Client: The target is an ABC transporter domain-containing protein from the Terrabacteria group.

Target sequence: MSTSPILEIEALSLATKSNETLVDNVGFSLNKGESLGLVGESGSGKSLTLRAILGLLPHGVRQTGGVIKSEVSSAMVFQDPRGALDPLCPVVKQLAEVVYFRQKVSRKASRVVALELLEMLGLPDSLKRTDRYPSQLSGGQCQRIVIAIALACKPGILLCDEPTTALDVTVQRQIIETIARLQQELGFAMVFVTHNLAVAAAMCSKLAVMKKGQIVEHGNTLNVLQNPQNPYTQMLINSVLPLPELEGSGQLWS

Starting minibinder: MKERLKELLEKKIEEIRKKYGEKLEEEVEFLEEMKEKDLEEMSDDEAHKMIHLVFFPRQLAKL

Structure prediction before any mutation:
């Protein structure tokens, strides 16, 4: 079997219709099962880079250069889980529809697969037996449904766009742990976009730091954290190390 | 499967036009084209795009 990357991005540039550069000469590659954390402040181009990989750039944004080569399909997990779900449709039904159309199975089989996905995501059995609408679920439960919908597409790459930012800290940990477990079980690669360096470092073996549309630092997570070369990266690392409380426990992935 | 897909797309096209207008105008044209296809006639790229637009139009209308 080939040892080539499943995703290659070379010199990717994105701009507005008025030629304002939004993403400038971005490149990286991803192997099967790898996780890359894409970290930076709002407006750095992280989410646009995911949208480019997904093939669905927002209105008014176009690719002005570069090449994106992907050997596998992708699916996206969005930041706002309630906004991602149809409020007028029971959550199991929404998930089953994606299974039905994307996996091309019978209607009965699609519900079976949907319920299996809900179980994998750790949703309560009661939700499987009683129709529930998004308004009847917590934000964390809604996000687990959104993740299940993305996984129903059977993606080779999961694109996570700030998947925990709208959630409280305890729920964030649960979602992070769930995604990590599912990656081990299903083998998909992942691009994990966040402004939170600590979350990215916990989830991803490789980091890329974005600022103003460019990658300013890229490497193995441990190397980036222990030997940051760019002043912006150094600033981000220092902002997550509270004085004395993080000494001794600053490693999230050893 | 074609009849269920067409019904879904008609419903979503109407919703998208009402809520997002010009932000997803090209995407609506794409969905109108997909409405006339069997799922088996869609390429993987077409099915991929269709699914994301149908299930995440609000998120895709954002920057």
């Amino acid at each position: 079997m080939s040892t080539s990357p499943i995703l290659e991005i070379e010199a990717l540039s994105l701009a507005t219709k008025s030629n304002e550069t939004l993403v400038d000469n971005v490149g990286f590659s991803l192997n099967k099962g790898e996780s890359l954390g894409l970290v930076g402040e709002s407006g750095s181009g992280k989410s646009l880079t995911l949208r480019a990989i997904l093939g669905l750039l927002p209105h008014g944004v176009r690719q002005t250069g570069g090449v994106i080569k992907s050997e596998v399909s992708s699916a996206m997990v969005f930041q706002d889980p309630r906004g991602a779900l149809d409020p007028l449709c029971p959550v199991v039904k929404q998930l089953a529809e994606v299974v039905y159309f994307r996996q091309k199975v019978s209607r009965k089989a699609s519900r079976v697969v949907a319920l299996e996905l809900l179980e994998m995501l750790g949703l309560p059995d009661s939700l499987k037996r009683t129709d529930r609408y998004p308004s009847q679920l917590s934000g964390g439960q809604c996000q687990r449904i959104v993740i299940a919908i993305a996984l129903a597409c059977k993606p080779g790459i999961l694109l996570c766009d700030e998947p925990t930012t709208a959630l409280d800290v305890t729920v964030q940990r649960q979602i992070i742990e769930t995604i990590a477990r599912l990656q081990q079980e299903l083998g998909f690669a992942m691009v994990f976009v966040t402004h939170n360096l600590a979350v990215a470092a916990a989830m991803c073996s490789k980091l890329a730091v974005m600022k103003k549309g460019q990658i300013v630092e890229h490497g193995n997570t441990l190397n980036v954290l222990q030997n940051p070369q760019n002043p912006y990266t150094q600033m981000l690392i220092n902002s997550v190390l509270p004085l004395p409380e993080l000494e001794g426990s600053g490693q999230l992935w050893s | 499967m074609k009849e269920r897909l067409k019904e879904l797309l008609e419903k979503k096209i109407e919703e998208i036009r009402k809520k997002y207008g010009e932000k997803l105008e090209e995407e609506v044209e794409f969905l109108e084209e997909m409405k006339e296809k069997d799922l088996e006639e869609m390429s993987d790229d077409e099915a991929h795009k269709m699914i994301h637009l149908v299930f995440f139009p609000r998120q895709l209308a954002k920057l």

Consultant: All the structures and binding effects discussed here are predicted, not measured.

Client: Would the binder mutation H52->L be a gain or a loss for binding?

Consultant: A predicted loss. H52, in the binder's third helix, rests against the target's L54, L56 and A75. With leucine, the candidate cannot be placed reliably. Those neighbours are hydrophobic, but the site seems to need more, perhaps histidine's flat ring or polar nitrogens. The starting design remains the template, the best design so far.

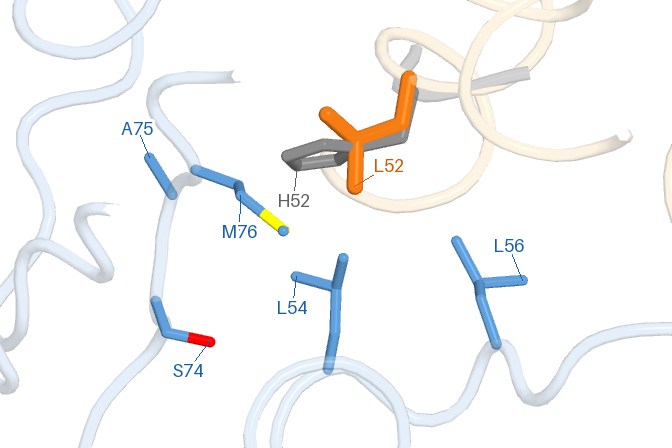
H52->L, with the old side chain gray, the new one orange, and target residues including L54, L56 and A75 blue. The close-ups each come from a single predicted structure, whose polar contacts are dashed; the text follows the consensus of the predictions, so the two can differ.

Client: Should I expect L39->V to leave binding intact, or change it?

Consultant: Expect it to stay intact. Either side chain in this binder loop touches the target's F101 and K104, so the smaller one appears sufficient. The template keeps L39.

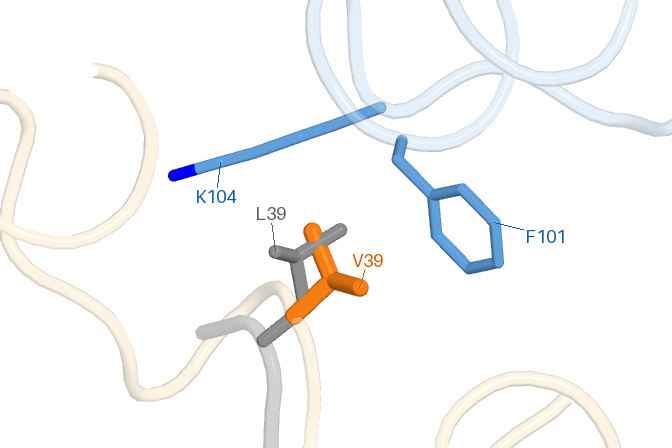
L39->V beside target F101 and K104.

Client: Is binding gained or reduced with K62->L?

Consultant: Reduced, in the prediction. K62, in the binder's tail, hydrogen-bonds through its backbone to target R51. Leucine could make that bond too, so the contact doesn't explain why this candidate has no dependable placement. K62 stays.

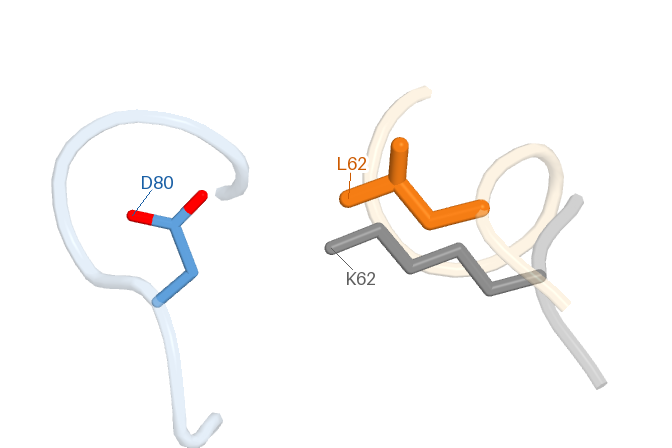
K62->L near target D80.

Client: Would M1->E be a gain or a loss?

Consultant: Neither one, as modelled. The binder's first residue trades packing against target Y100 for a hydrogen bond to it and a salt bridge with target R107, while binder H52 loses touch with target L56. Polar contacts at a chain end may be worth little, and the template is unchanged.

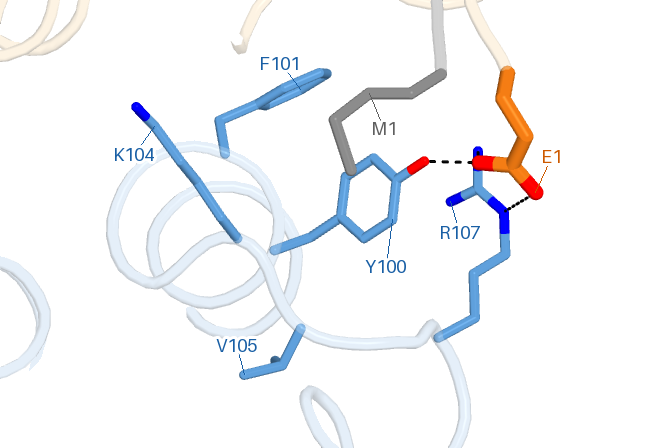
M1->E with target residues including Y100 and R107.

Client: Should L8->F leave binding intact, or change it?

Consultant: Change it, with a large predicted improvement. Both residues, in the binder's first helix, lie against target F101, but an aromatic ring probably gives it a broader partner. Binder L39, M42 and M50 also gain contacts with target Y100, K104 and F101, respectively, although binder R4 loses its salt bridge to target E97. This candidate becomes the template.

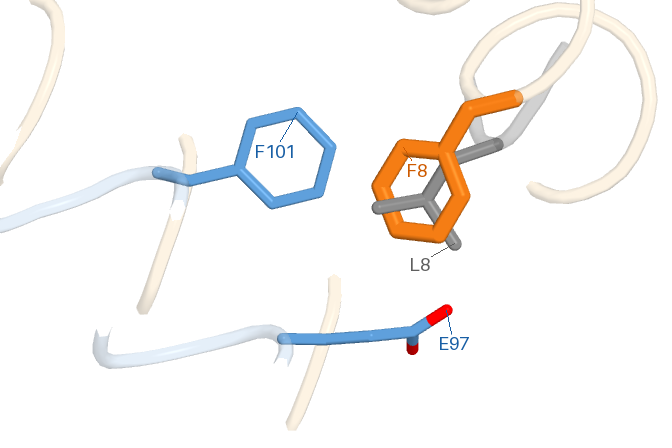
L8->F beside target E97 and F101.

Client: Is binding gained or reduced with E36->G/R58->K?

Consultant: Neither; predicted binding is about the same. Position 36, in the binder's second helix, makes no lasting target contact either way. In the fourth helix, R58 only grazes target D80 and G83, and lysine grazes just G83, so there seems little to lose. Neither mutation is kept.

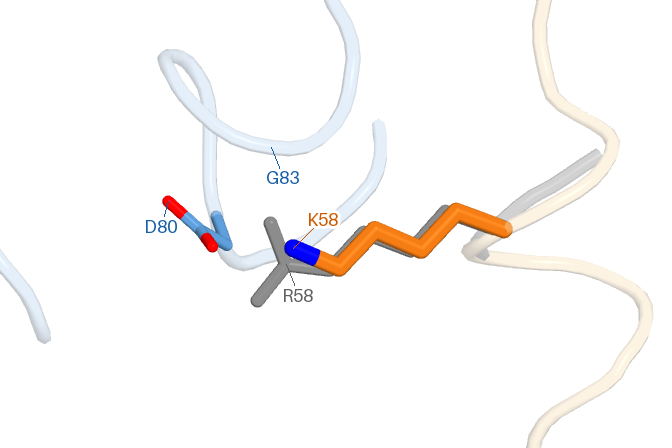
R58->K near target D80 and G83.

Client: Would R4->Q/F56->I be a gain or a loss?

Consultant: A large computed loss, with no reliable bound arrangement. Binder R4 has no stable contact in this template, whereas F56, in the loop after the third helix, nestles against target F78, A84 and I149. Removing that ring from a hydrophobic patch is the likelier cause, though the pair doesn't isolate it. The template stands.

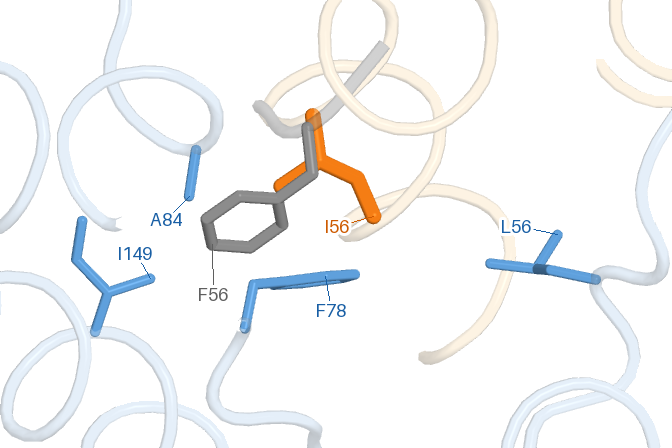
F56->I among target L56, F78, A84 and I149.

Client: Should I expect L5->E/L53->I to leave binding intact, or change it?

Consultant: Expect a change for the better. In the first helix, L5 touches target F101; glutamate keeps that contact and adds packing and a hydrogen bond with target Y100, whose hydroxyl suits a carboxylate. In the third helix, I53 reaches target L56, where leucine had no regular partner. Some contacts shift elsewhere, and either mutation could be responsible. Both enter the template.

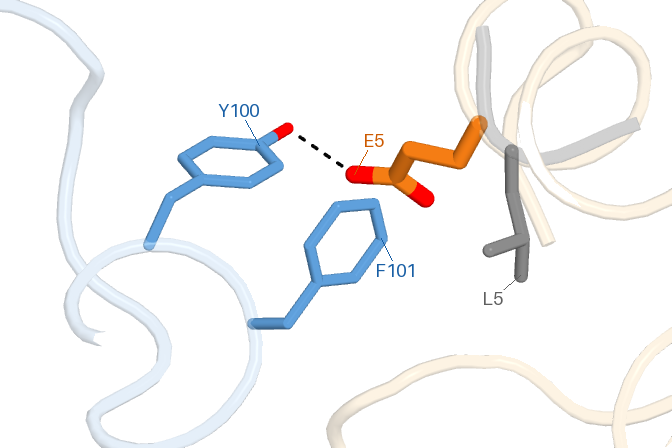
L5->E beside target Y100 and F101.

Client: Is binding gained or reduced with K12->H/H52->K?

Consultant: Greatly reduced, by prediction. Binder K12, in the first helix, only brushes target D86, but H52 fits against target L54 and A75 and hydrogen-bonds to the backbone of target M76. The candidate finds no convincing placement. Together with the leucine result, this suggests that histidine's combination of shape and polarity matters, though K12->H may contribute. Neither is kept.

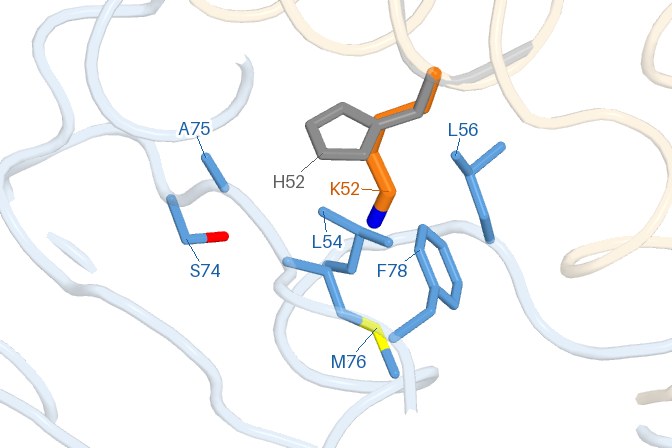
H52->K, laid onto the earlier design's pose, with target residues including L54, A75 and M76.

Client: Would E5->Y/D45->S be a gain or a loss?

Consultant: A large predicted loss. Tyrosine still touches target F101 but lacks glutamate's hydrogen bond to target Y100. In the third helix, serine drops the hydrogen bond that D45 makes to target S73. Either missing bond might matter, as might contacts lost by binder L39, M42 and H48. The template keeps both acids.

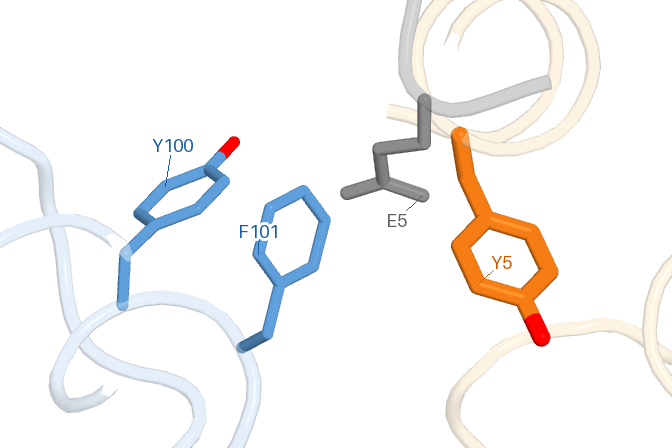
E5->Y beside target Y100 and F101.

Client: Should F55->Y leave binding intact, or change it?

Consultant: Change it for the worse, as modelled. F55, in the third helix, sits against target E97 and V98. Tyrosine keeps the V98 contact and hydrogen-bonds to E97, but that bond may not repay the cost of taking polar groups out of water. F55 stays.

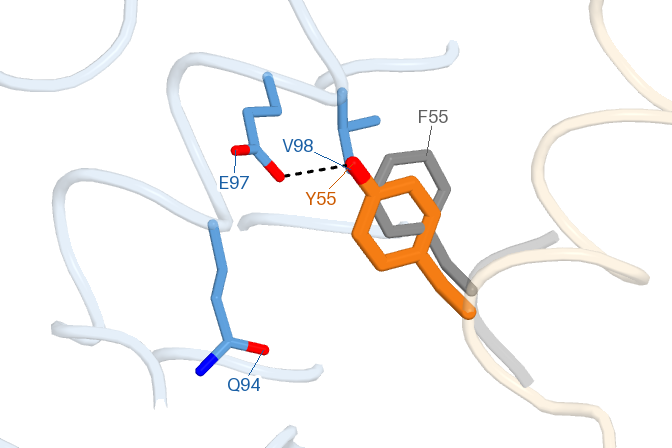
F55->Y with target Q94, E97 and V98.

Client: Is binding gained or reduced with D44->I/F56->L?

Consultant: Predicted binding falls sharply. D44, in the third helix, forms a salt bridge with target R102, while isoleucine merely skims target S73. Leucine at binder position 56 still meets target F78 and A84 but no longer reaches I149. Both changes could hurt, and neither is carried forward.

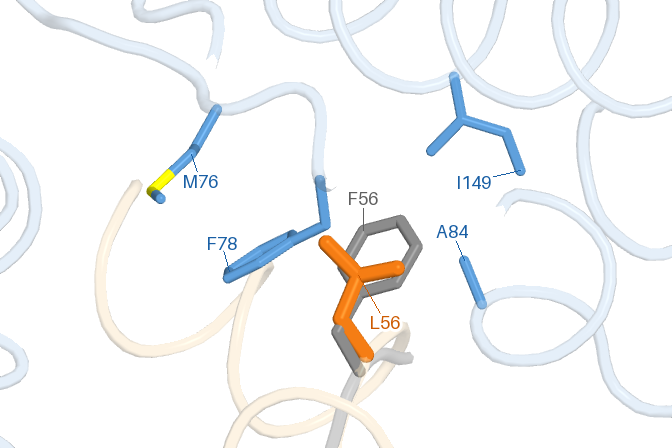
F56->L among target M76, F78, A84 and I149.

Client: Would D44->L alone be a gain or a loss?

Consultant: Another large computed loss. Leucine leans on target S73 and gives up the salt bridge to target R102, and new polar contacts from binder H48, Q59 and K62 don't compensate. The charge pair therefore looks important, and its loss could also account for the previous candidate. D44 stays.

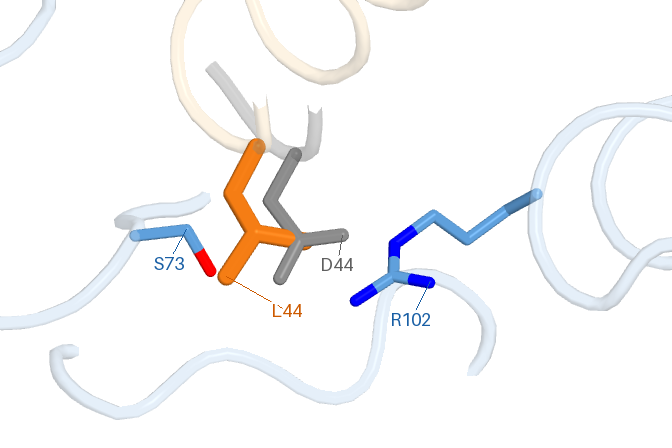
D44->L with target S73 and R102.

Client: Should I expect R4->D/I51->V to leave binding intact, or change it?

Consultant: Expect it to improve. In the first helix, R4 puts a positive charge near target R107, and aspartate turns that likely repulsion into a salt bridge. In the third helix, I51 touches target V98 and R102, while valine touches F101 and R102. The charge reversal is an appealing explanation, but its share can't be separated from valine's. Both join the template.

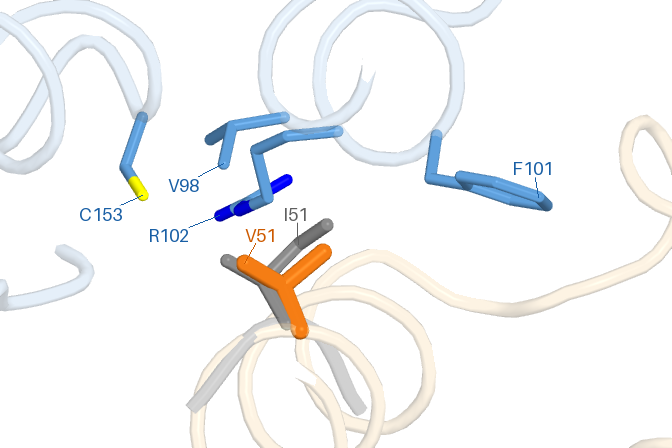
I51->V among target V98, F101, R102 and C153.

Client: Is binding gained or reduced with E22->S?

Consultant: Neither; the prediction is essentially unchanged. E22, in the second helix, hydrogen-bonds through its backbone to target H59, which serine only brushes, and binder F8 gains a contact with target E97. The glutamate side chain appears dispensable, but the template stays as it is.

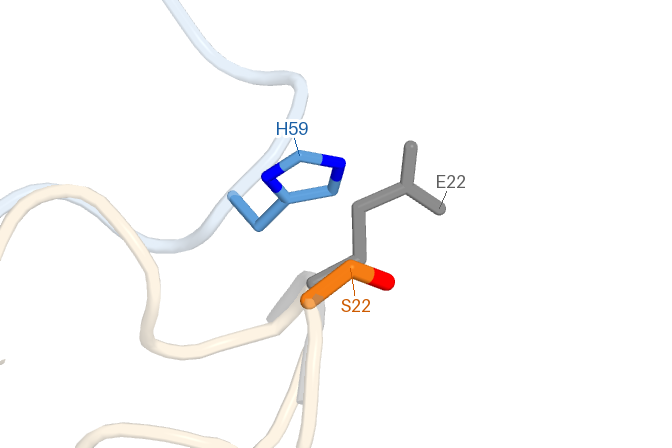
E22->S near target H59.

Client: Which design comes out best overall?

Consultant: The one carrying R4->D/L5->E/L8->F/I51->V/L53->I. It is predicted to bind far better than the start, and its interface is modelled with confidence.

Its sequence: MKEDEKEFLEKKIEEIRKKYGEKLEEEVEFLEEMKEKDLEEMSDDEAHKMVHIVFFPRQLAKL

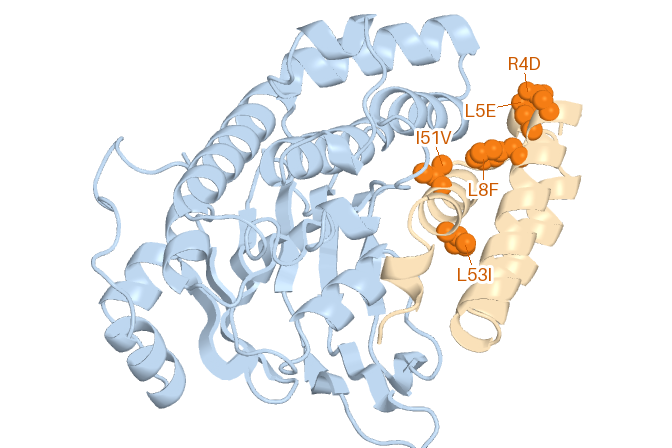
The whole final complex, with the target pale blue, the binder pale orange, and side chains that differ from the start as orange spheres.

Client: What does this target want from a binder?

Consultant: The predictions favor hydrophobic packing around target F101, especially phenylalanine at binder position 8, the one improvement traced to a single mutation. They also favor acids at binder positions 44, 4 and 5, facing target R102, R107 and Y100, respectively. The evidence is firmest for D44, since D4 and E5 arrive together with V51 and I53, branched side chains that make hydrophobic contacts of their own.

Further along the binder, they favor histidine at 52 against target L54, A75 and the M76 backbone, phenylalanine at 55 against target E97 and V98, and probably phenylalanine at 56 to reach across target F78, A84 and I149. Binder K62 is worth keeping, and possibly D45.

They disfavor hydrophobic replacements for binder D44, leucine at 52 or 62, and a hydroxyl on the ring at 55. An extra hydrogen bond or salt bridge is not enough by itself to improve predicted binding, as binder positions 1 and 55 show.